# Tuning an antibody Fv against a plant rhodanese-like domain

The binder covers a largely helical surface near the N-terminus of Arabidopsis thaliana chloroplastic rhodanese-like domain-containing protein 15, where hydrophobic and charged side chains sit close together. Every structure and binding outcome here is a computational prediction, and none comes from an assay.

Target: AVKIPTSVPVRVARELAQAGYRYLDVRTPDEFSIGHPTRAINVPYMYRVGSGMVKNPSFLRQVSSHFRKHDEIIIGCESGQMSFMASTDLLTAGFTAITDIAGGYVAWTENELPVEE

Starting Fv: VH: EVQLVQSGAEVKKPGESLKISCKGSGYNFAEYFIGWVRQMPGKGLEWMGIILAEYSLIRYSPSFQGQVTISADKSITTAYLQWSSLKASDTAMYYCARKDFDEISTFAYWGQGTLVTVSS VL: DIVMTQTPLSSPVTLGQPASISCRSSQSLVDIEGINRLSWLQQRPGQPPRLLIYKASNRFSGVPDRFSGSGAGTDFTLKISRVEAEDVGVYYCMQDVRSSPTFGGGTKVEIK

Co-folded model of the target and the binder:
């Protein structure tokens, strides 16, 4: 059965981050390097290849190298859609505590939450 | 006016199940965390867990993970705390509390408490 | 979990005199936005807890100005400038900066 991730507004994501949820940033490495949430882990869901985008074939393996299946994880992309897809993939793979941020990194920065380079 | 009204006192035997309630009124119930707190006789306060009903987010204190179930029914603006099999050590006063966002950013509103007595 | 240690356990005070309660945490209570997530609660005999102070030093609505909070990081203090009969009860510090909220062990304030 297809599992649907929980998607929360940034004000709820703020409370989760304060409670110790770890941030998984699924944006490209270039986007991550310009700025990302404090202590975020980057595992790109997509890579730029030429003029297009290609799914990261190692996404699940790379996420599993940083996180255990029961870890409490906030997932964010630039604006929302890609993190929903990445969340769905992780839930299907047996991750149990995945929460997607509605509005992604844009919402995070608009609400002045902590970032680093 | 924000109010949290809890269900009445309970007298139970070990091994029985129990579900107590916390009904919120005067605000948009599902959009705020409701937390549960235990106070054993003559003891201090212990967090048990919290729920945010709109997003189905539930977190348990490590000491209570697997010991109780926290749930909510948005349609009647009620949060629940339940045991599948009570122990004598569950005898305590139980409070619910609502966490505010933004300026206050903590548990500002508390229910009146539900006394649970478990004895053979 | 963050351990919250309160002293003293009991504070008998002459009516009209000050009382001071200390709370120490095992880890910093500064949250991701730089705010000290320390609250003080009052529990009068037979009553539920009541919020007094939030964010270390802000009085909640309806709390008399004889109550004040101070401190940062891991060390916090609640002061009652002039204890009144209605202040009898147990006072708790509480953090909600990480994982699960936790409470201090409580300080009983009573009139001697």
């Amino acid at each position: 059965a297809v599992k649907i991730p929980t998607s929360v507004p940034v004000r709820v994501a703020r409370e989760l981050a304060q409670a110790g949820y770890r941030y998984l940033d699924v944006r490209t490495p270039d986007e991550f390097s310009i700025g990302h949430p404090t202590r975020a882990i980057n595992v790109p869901y997509m890579y730029r290849v030429g003029s297009g985008m290609v799914k990261n074939p190692s996404f699940l393996r790379q996420v599993s190298s940083h996180f255990r299946k029961h870890d409490e994880i906030i997932i964010g992309c630039e604006s929302g859609q890609m993190s929903f897809m990445a969340s769905t993939d992780l839930l299907t793979a047996g991750f149990t505590a995945i929460t997607d941020i509605a509005g992604g990194y844009v919402a995070w920065t608009e609400n002045e939450l902590p970032v680093e380079e | 006016e924000v109010q949290l009204v809890q269900s009445g006192a309970e007298v139970k035997k070990p091994g029985e199940s129990l579900k107590i309630s916390c009904k919120g009124s005067g605000y948009n119930f599902a959009e705020y965390f409701i937390g549960w707190v235990r106070q054993m006789p003559g003891k201090g306060l212990e967090w048990m867990g919290i729920i945010l009903a709109e997003y189905s987010l539930i977190r348990y204190s490590p000491s209570f993970q697997g010991q109780v179930t926290i749930s909510a029914d948005k349609s009647i603006t009620t949060a629940y705390l339940q045991w599948s099999s009570l122990k004598a050590s569950d005898t305590a006063m139980y409070y619910c509390a609502r966490k505010d966002f933004d300026e206050i950013s903590t548990f500002a509103y508390w229910g009146q408490g539900t006394l649970v007595t478990v004895s053979s | 979990d963050i351990v919250m240690t309160q002293t003293p356990l009991s504070s008998p005070v002459t009516l009209g005199q000050p009382a001071s309660i200390s709370c120490r945490s095992s880890q910093s209570l500064v949250d991701i936005e730089g705010i000290n997530r320390l609250s003080w609660l009052q529990q009068r005999p037979g009553q539920p807890p009541r919020l007094l102070i939030y964010k270390a030093s802000n009085r909640f609505s309806g709390v008399p100005d004889r109550f004040s909070g101070s401190g940062a990081g891991t060390d916090f203090t609640l002061k009652i400038s002039r204890v009144e009969a209605e202040d009898v009860g147990v006072y708790y510090c509480m953090q909600d900066v990480r994982s699960s909220p936790t409470f201090g062990g409580g300080t009983k304030v009573e009139i001697k």

Numbering is sequential along each chain. At the start, heavy CDR-H2 covers target Val8, Pro9, Val12 and Leu16, and CDR-H3 meets target Arg11 and Glu15. The light chain gathers around target Arg14, Gln18 and Ala19.

## The light-chain loops around target Gln18

The first mutant combines light E33D and R98L and is far less likely to bind than the start, by the model. Light Glu33 in CDR-L1 forms a salt bridge with target Arg14 and a hydrogen bond with Gln18, while light Arg98 in CDR-L3 sits near the like-charged target Arg39. The mutant cannot be placed reliably. Aspartate may be too short to reach the glutamate's partners, but neither mutation is isolated.

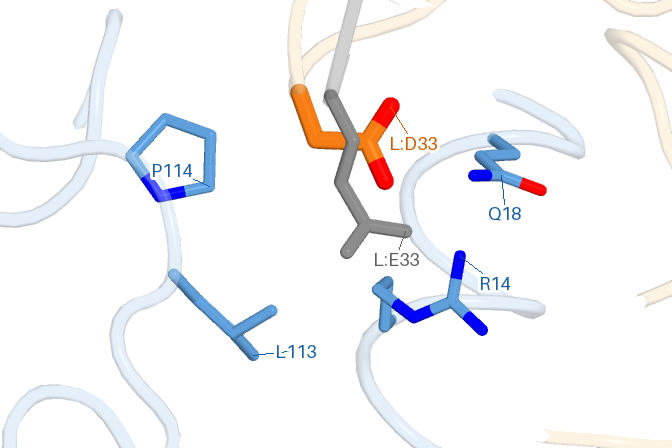
Light E33D beside target Arg14 and Gln18, with the old side chain gray, the new one orange and target residues blue. Only one of the repeated predictions is pictured each time, with dashes for its possible hydrogen bonds; some don't hold up in repeat predictions, and the text doesn't count them.

Light I32Y with V97D is computed to be probably unfavorable. Light Ile32 rests against target Gln18 and Pro114, and tyrosine adds contacts with Trp108 and Arg14, including a hydrogen bond to the latter's backbone. Light Asp97 hydrogen-bonds to target Gln18, which valine only grazes, but also approaches target Glu15. That repulsion may outweigh the added contacts.

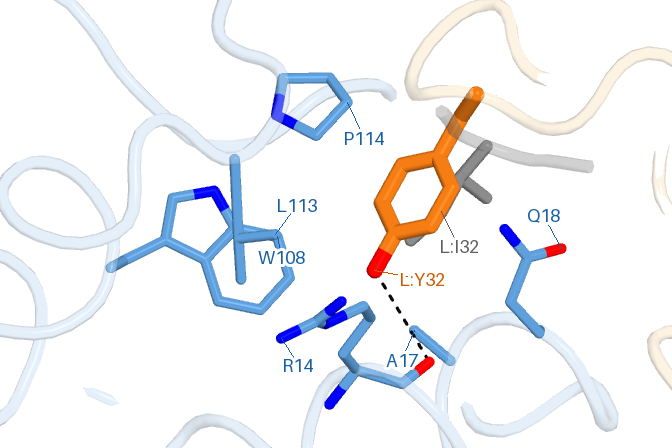
Light I32Y among target Arg14, Gln18, Trp108 and Pro114.

With light I32L and E33H, the modelled interface deteriorates sharply, leaving no trustworthy pose. Histidine cannot supply the negative charge that pairs with target Arg14. This again suggests that light Glu33 matters, although the leucine could share the blame.

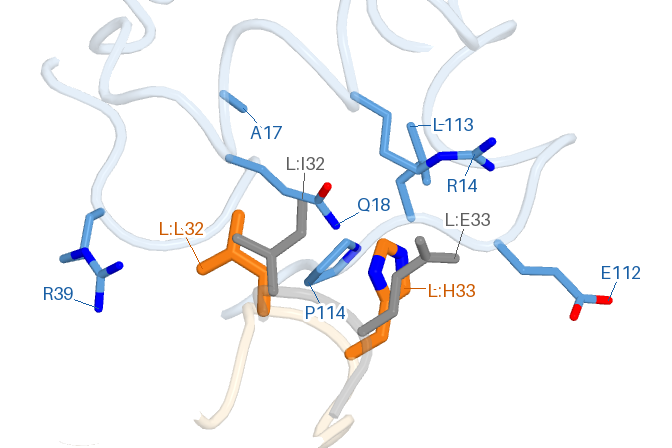
Light I32L and E33H near target Arg14, Gln18, Leu113 and Pro114.

Light R98W alone leaves predicted binding about the same. It removes the positive charge near target Arg39, but the indole only brushes target Gln18 and Ala19. A hydrogen bond to the target Ala19 backbone passes from light Ser99 to heavy Arg59. The original repulsion seems to cost little.

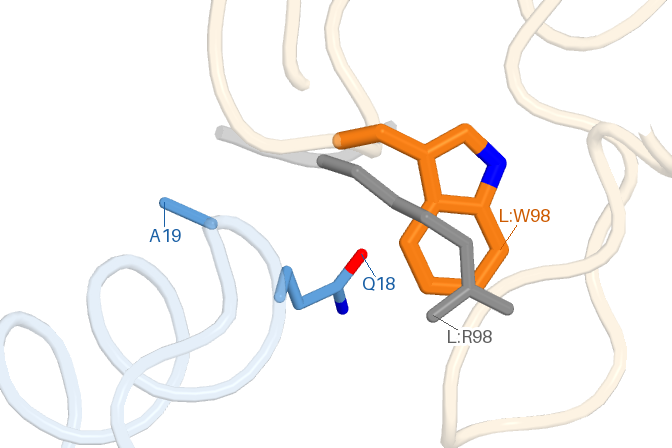
Light R98W beside target Gln18 and Ala19.

Light D31T is computed to be strongly unfavorable. Light Asp31 lies against target Gln18, and the threonine mutant has no dependable pose to compare. Losing the carboxylate or adding a β-branch may disturb CDR-L1.

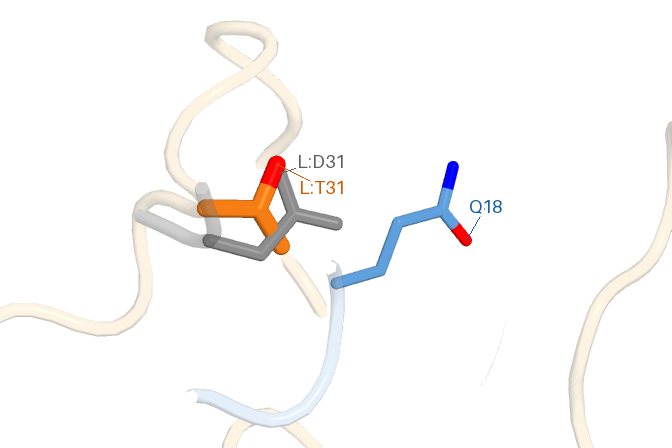
Light D31T at target Gln18, with the old binder laid onto the new pose.

Light V97A makes the Fv far more likely to bind, by the model, and becomes the current lead. Where valine skims target Gln18 and Ala19, alanine forms a backbone-to-backbone hydrogen bond with target Gly20. The smaller side chain plausibly lets CDR-L3 settle closer.

The heavy-chain contacts shift too. Heavy Phe33 reaches target Leu16, and heavy Arg59 gains target Ala97 and the Ile98 backbone. Two salt bridges disappear, from heavy Glu31 to target Arg11 and from heavy Lys99 to target Glu15, so neither looks essential.

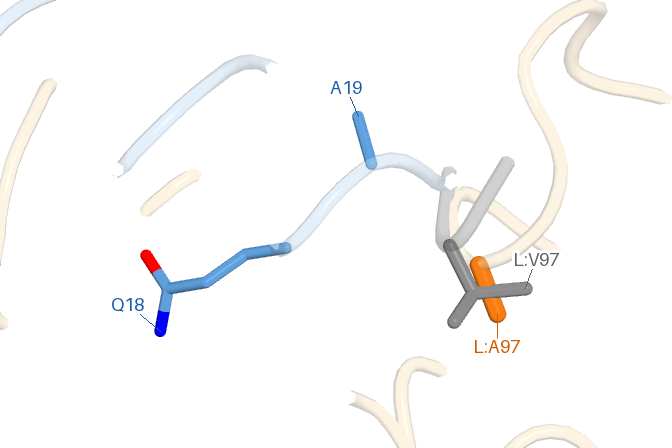
Light V97A near target Gln18 and Ala19, with the old binder laid onto the new pose.

Adding light R37K and S100T to this lead is computed to be unfavorable. Light Arg37 lies against target Gln18 and hydrogen-bonds to its backbone, whereas lysine hardly reaches it. Light Thr100 loses the serine's faint contact with target Glu72. The pair alone cannot show which change matters.

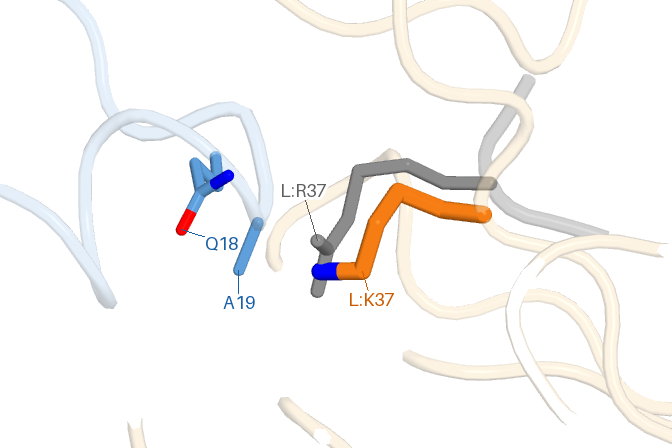
Light R37K beside target Gln18 and Ala19.

## Both chains along the helix and neighboring strand

Heavy D102Q with light I32F makes no appreciable difference in the model. Heavy Asp102 in CDR-H3 has a salt bridge to target Arg14 and a backbone hydrogen bond to Glu15, though it also sits near that glutamate's charge. Glutamine keeps no steady contact. Light Phe32 trades target Arg39 for Arg14 and Gln18, and heavy Lys99 regains its salt bridge, so gains and losses may cancel.

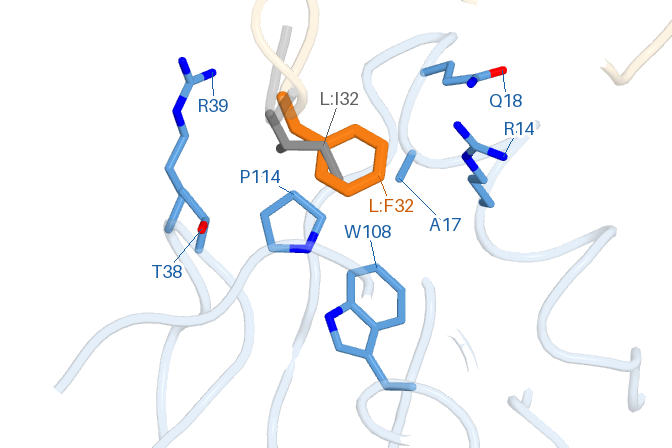
Light I32F among target Arg14, Ala17, Gln18, Trp108 and Pro114.

Heavy L57P and R59V together make binding much less likely, by the model, and no reliable pose emerges. In the current lead, heavy Leu57 covers target Thr6 and Leu16. Heavy Arg59 lies against target Tyr21 and hydrogen-bonds to the strand at Ile98 and Thr99. A valine side chain cannot make those bonds, and proline may distort CDR-H2.

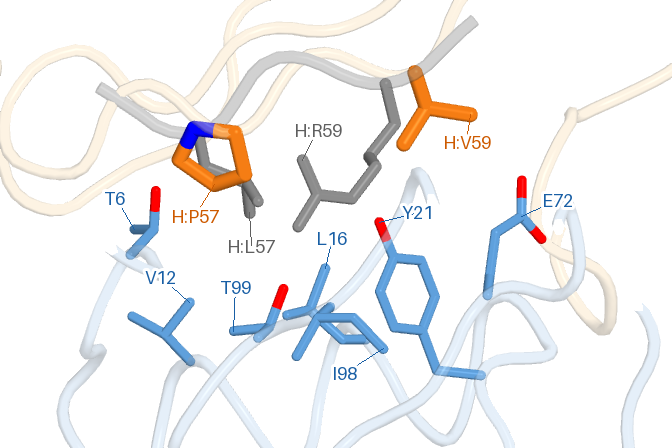
Heavy L57P and R59V facing target Leu16, Tyr21, Ile98 and Thr99.

Light R37K by itself is computed to be roughly neutral. Its hydrogen bond to target Gln18 goes, as do those from light Arg98 to target Ala19 and light Ser99 to target Glu72. Lysine alone therefore does not account for the earlier setback alongside S100T.

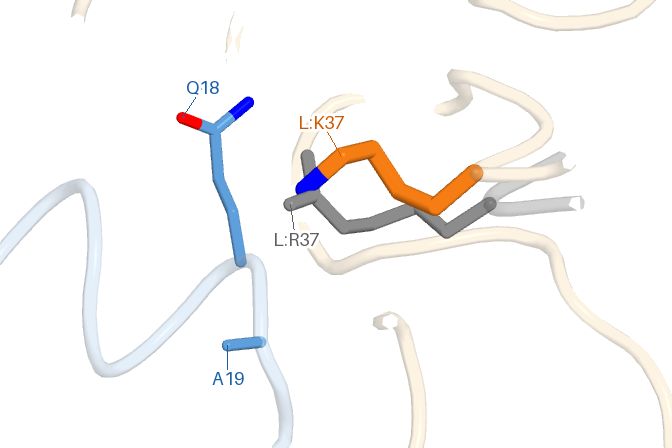
Light R37K near target Gln18 and Ala19.

With heavy S105R, the modelled interface deteriorates. This CDR-H3 serine hydrogen-bonds to target Glu15. Arginine makes a salt bridge there and reaches target Gln18, but it also presses against the positive target Arg14. Meanwhile, heavy Tyr55 loses target Val12 and heavy Leu57 loses Thr6. Repulsion and bulk probably outweigh the new bonds.

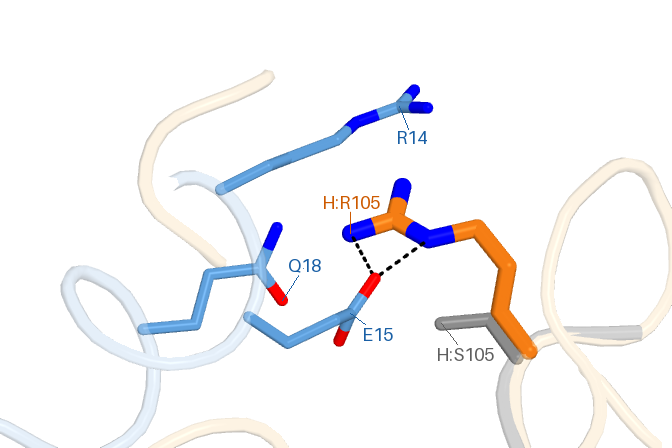
Heavy S105R among target Arg14, Glu15 and Gln18, with the old binder laid onto the new pose.

Heavy D100E paired with light R37K is computed to be slightly favorable, and both mutations enter the current lead. Either acid at heavy position 100 only grazes target Glu15, and light Lys37 again gives up the bond to target Gln18. Since R37K alone is neutral, the glutamate or the combination presumably helps, but the contacts do not show how.

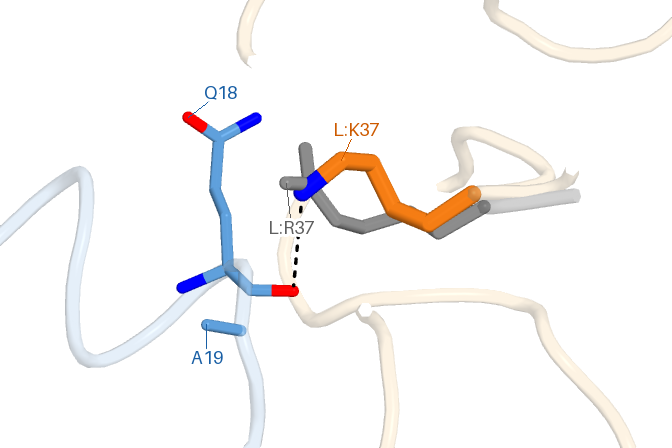
Light R37K next to target Gln18 and Ala19.

On this background, light S100T leaves the predicted likelihood of binding essentially unchanged and is not kept. Serine and threonine both make only marginal contact with target Glu72. Light Asp1 gains a salt bridge to target Arg68, while heavy Leu57 slips off target Leu16.

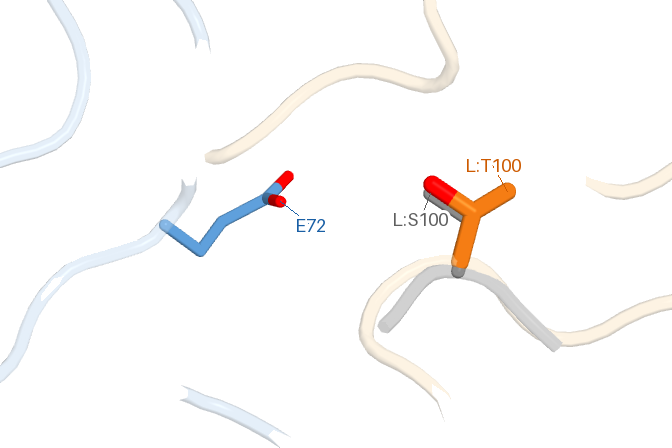
Light S100T beside target Glu72.

Heavy L57T is computed to be highly unfavorable, with no credible pose. This time the position changes alone. Threonine is shorter and more polar than leucine, so it probably cannot replace the hydrophobic cover over target Thr6 and Leu16.

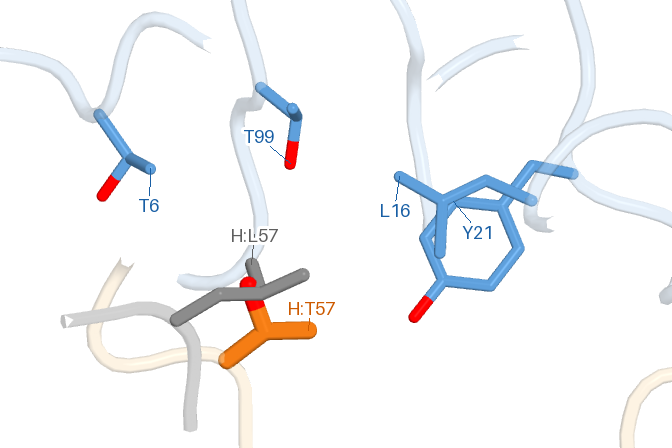
Heavy L57T facing target Thr6, Leu16, Tyr21 and Thr99.

## The light-chain rim

With light I35N, the modelled interface improves slightly, and the mutation joins the current lead. Isoleucine has no stable target contact, and asparagine only just reaches target Gln18. A polar residue may suit this CDR-L1 site, but the contacts explain little.

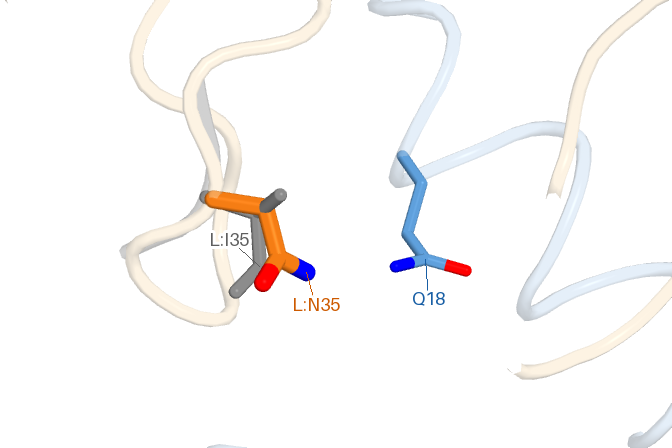
Light I35N near target Gln18.

The light V30L and S99E mutant is less likely to bind, by the model. Both positions keep their backbone hydrogen bonds, to target Arg39 and Ala19 respectively. Light Glu99 touches target Tyr21 but loses the serine's hydrogen bond to Glu72. Heavy Arg59 leaves target Tyr21 and Ile98 to pair with Glu72. That rearrangement may be the cost, though neither mutation is tested alone.

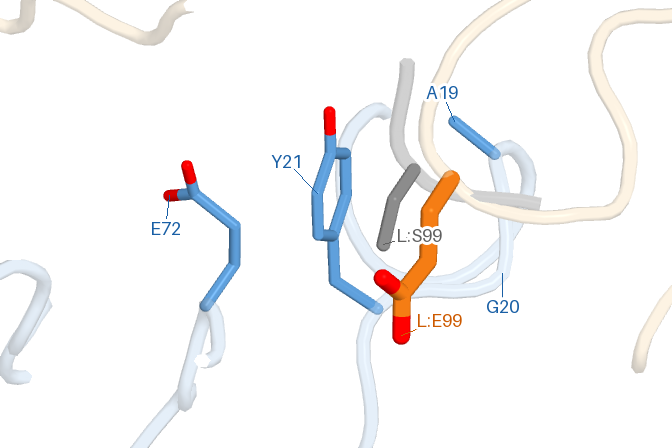
Light S99E among target Ala19, Gly20, Tyr21 and Glu72.

## The whole interface

The best design carries heavy D100E with light I35N, R37K and V97A. By the model it is far more likely to bind than the start, with light V97A supplying the one large step.

Final Fv: VH: EVQLVQSGAEVKKPGESLKISCKGSGYNFAEYFIGWVRQMPGKGLEWMGIILAEYSLIRYSPSFQGQVTISADKSITTAYLQWSSLKASDTAMYYCARKEFDEISTFAYWGQGTLVTVSS VL: DIVMTQTPLSSPVTLGQPASISCRSSQSLVDIEGNNKLSWLQQRPGQPPRLLIYKASNRFSGVPDRFSGSGAGTDFTLKISRVEAEDVGVYYCMQDARSSPTFGGGTKVEIK

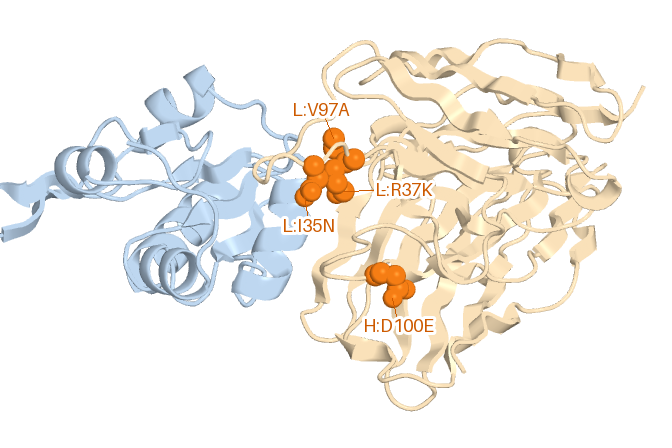
The final complex, with the target pale blue, the binder pale orange and side chains that differ from the start as orange spheres.

On the heavy chain, the predictions favor hydrophobic and aromatic side chains over target Val12 and Leu16. Heavy Leu57 has the most direct support, with Phe33, Leu52, Tyr55 and Phe101 completing the patch. The favored pose also has heavy Arg59 donating hydrogen bonds to the target strand and a small polar residue at heavy 105 beside target Glu15.

On the light chain, they favor Asp31 against target Gln18, a hydrophobic residue at 32 near target Trp108 and Pro114, and Glu33 paired with target Arg14. Light 97 is best kept small, apparently so that the CDR-L3 backbone can meet target Ala19 and Gly20.

The predictions argue against threonine at heavy 57 or light 31 and arginine at heavy 105. Paired mutations also caution against replacing light Glu33 or placing an acid at light 97 or 99. On this surface, close backbone fit and intact hydrophobic packing appear to be worth more than extra salt bridges.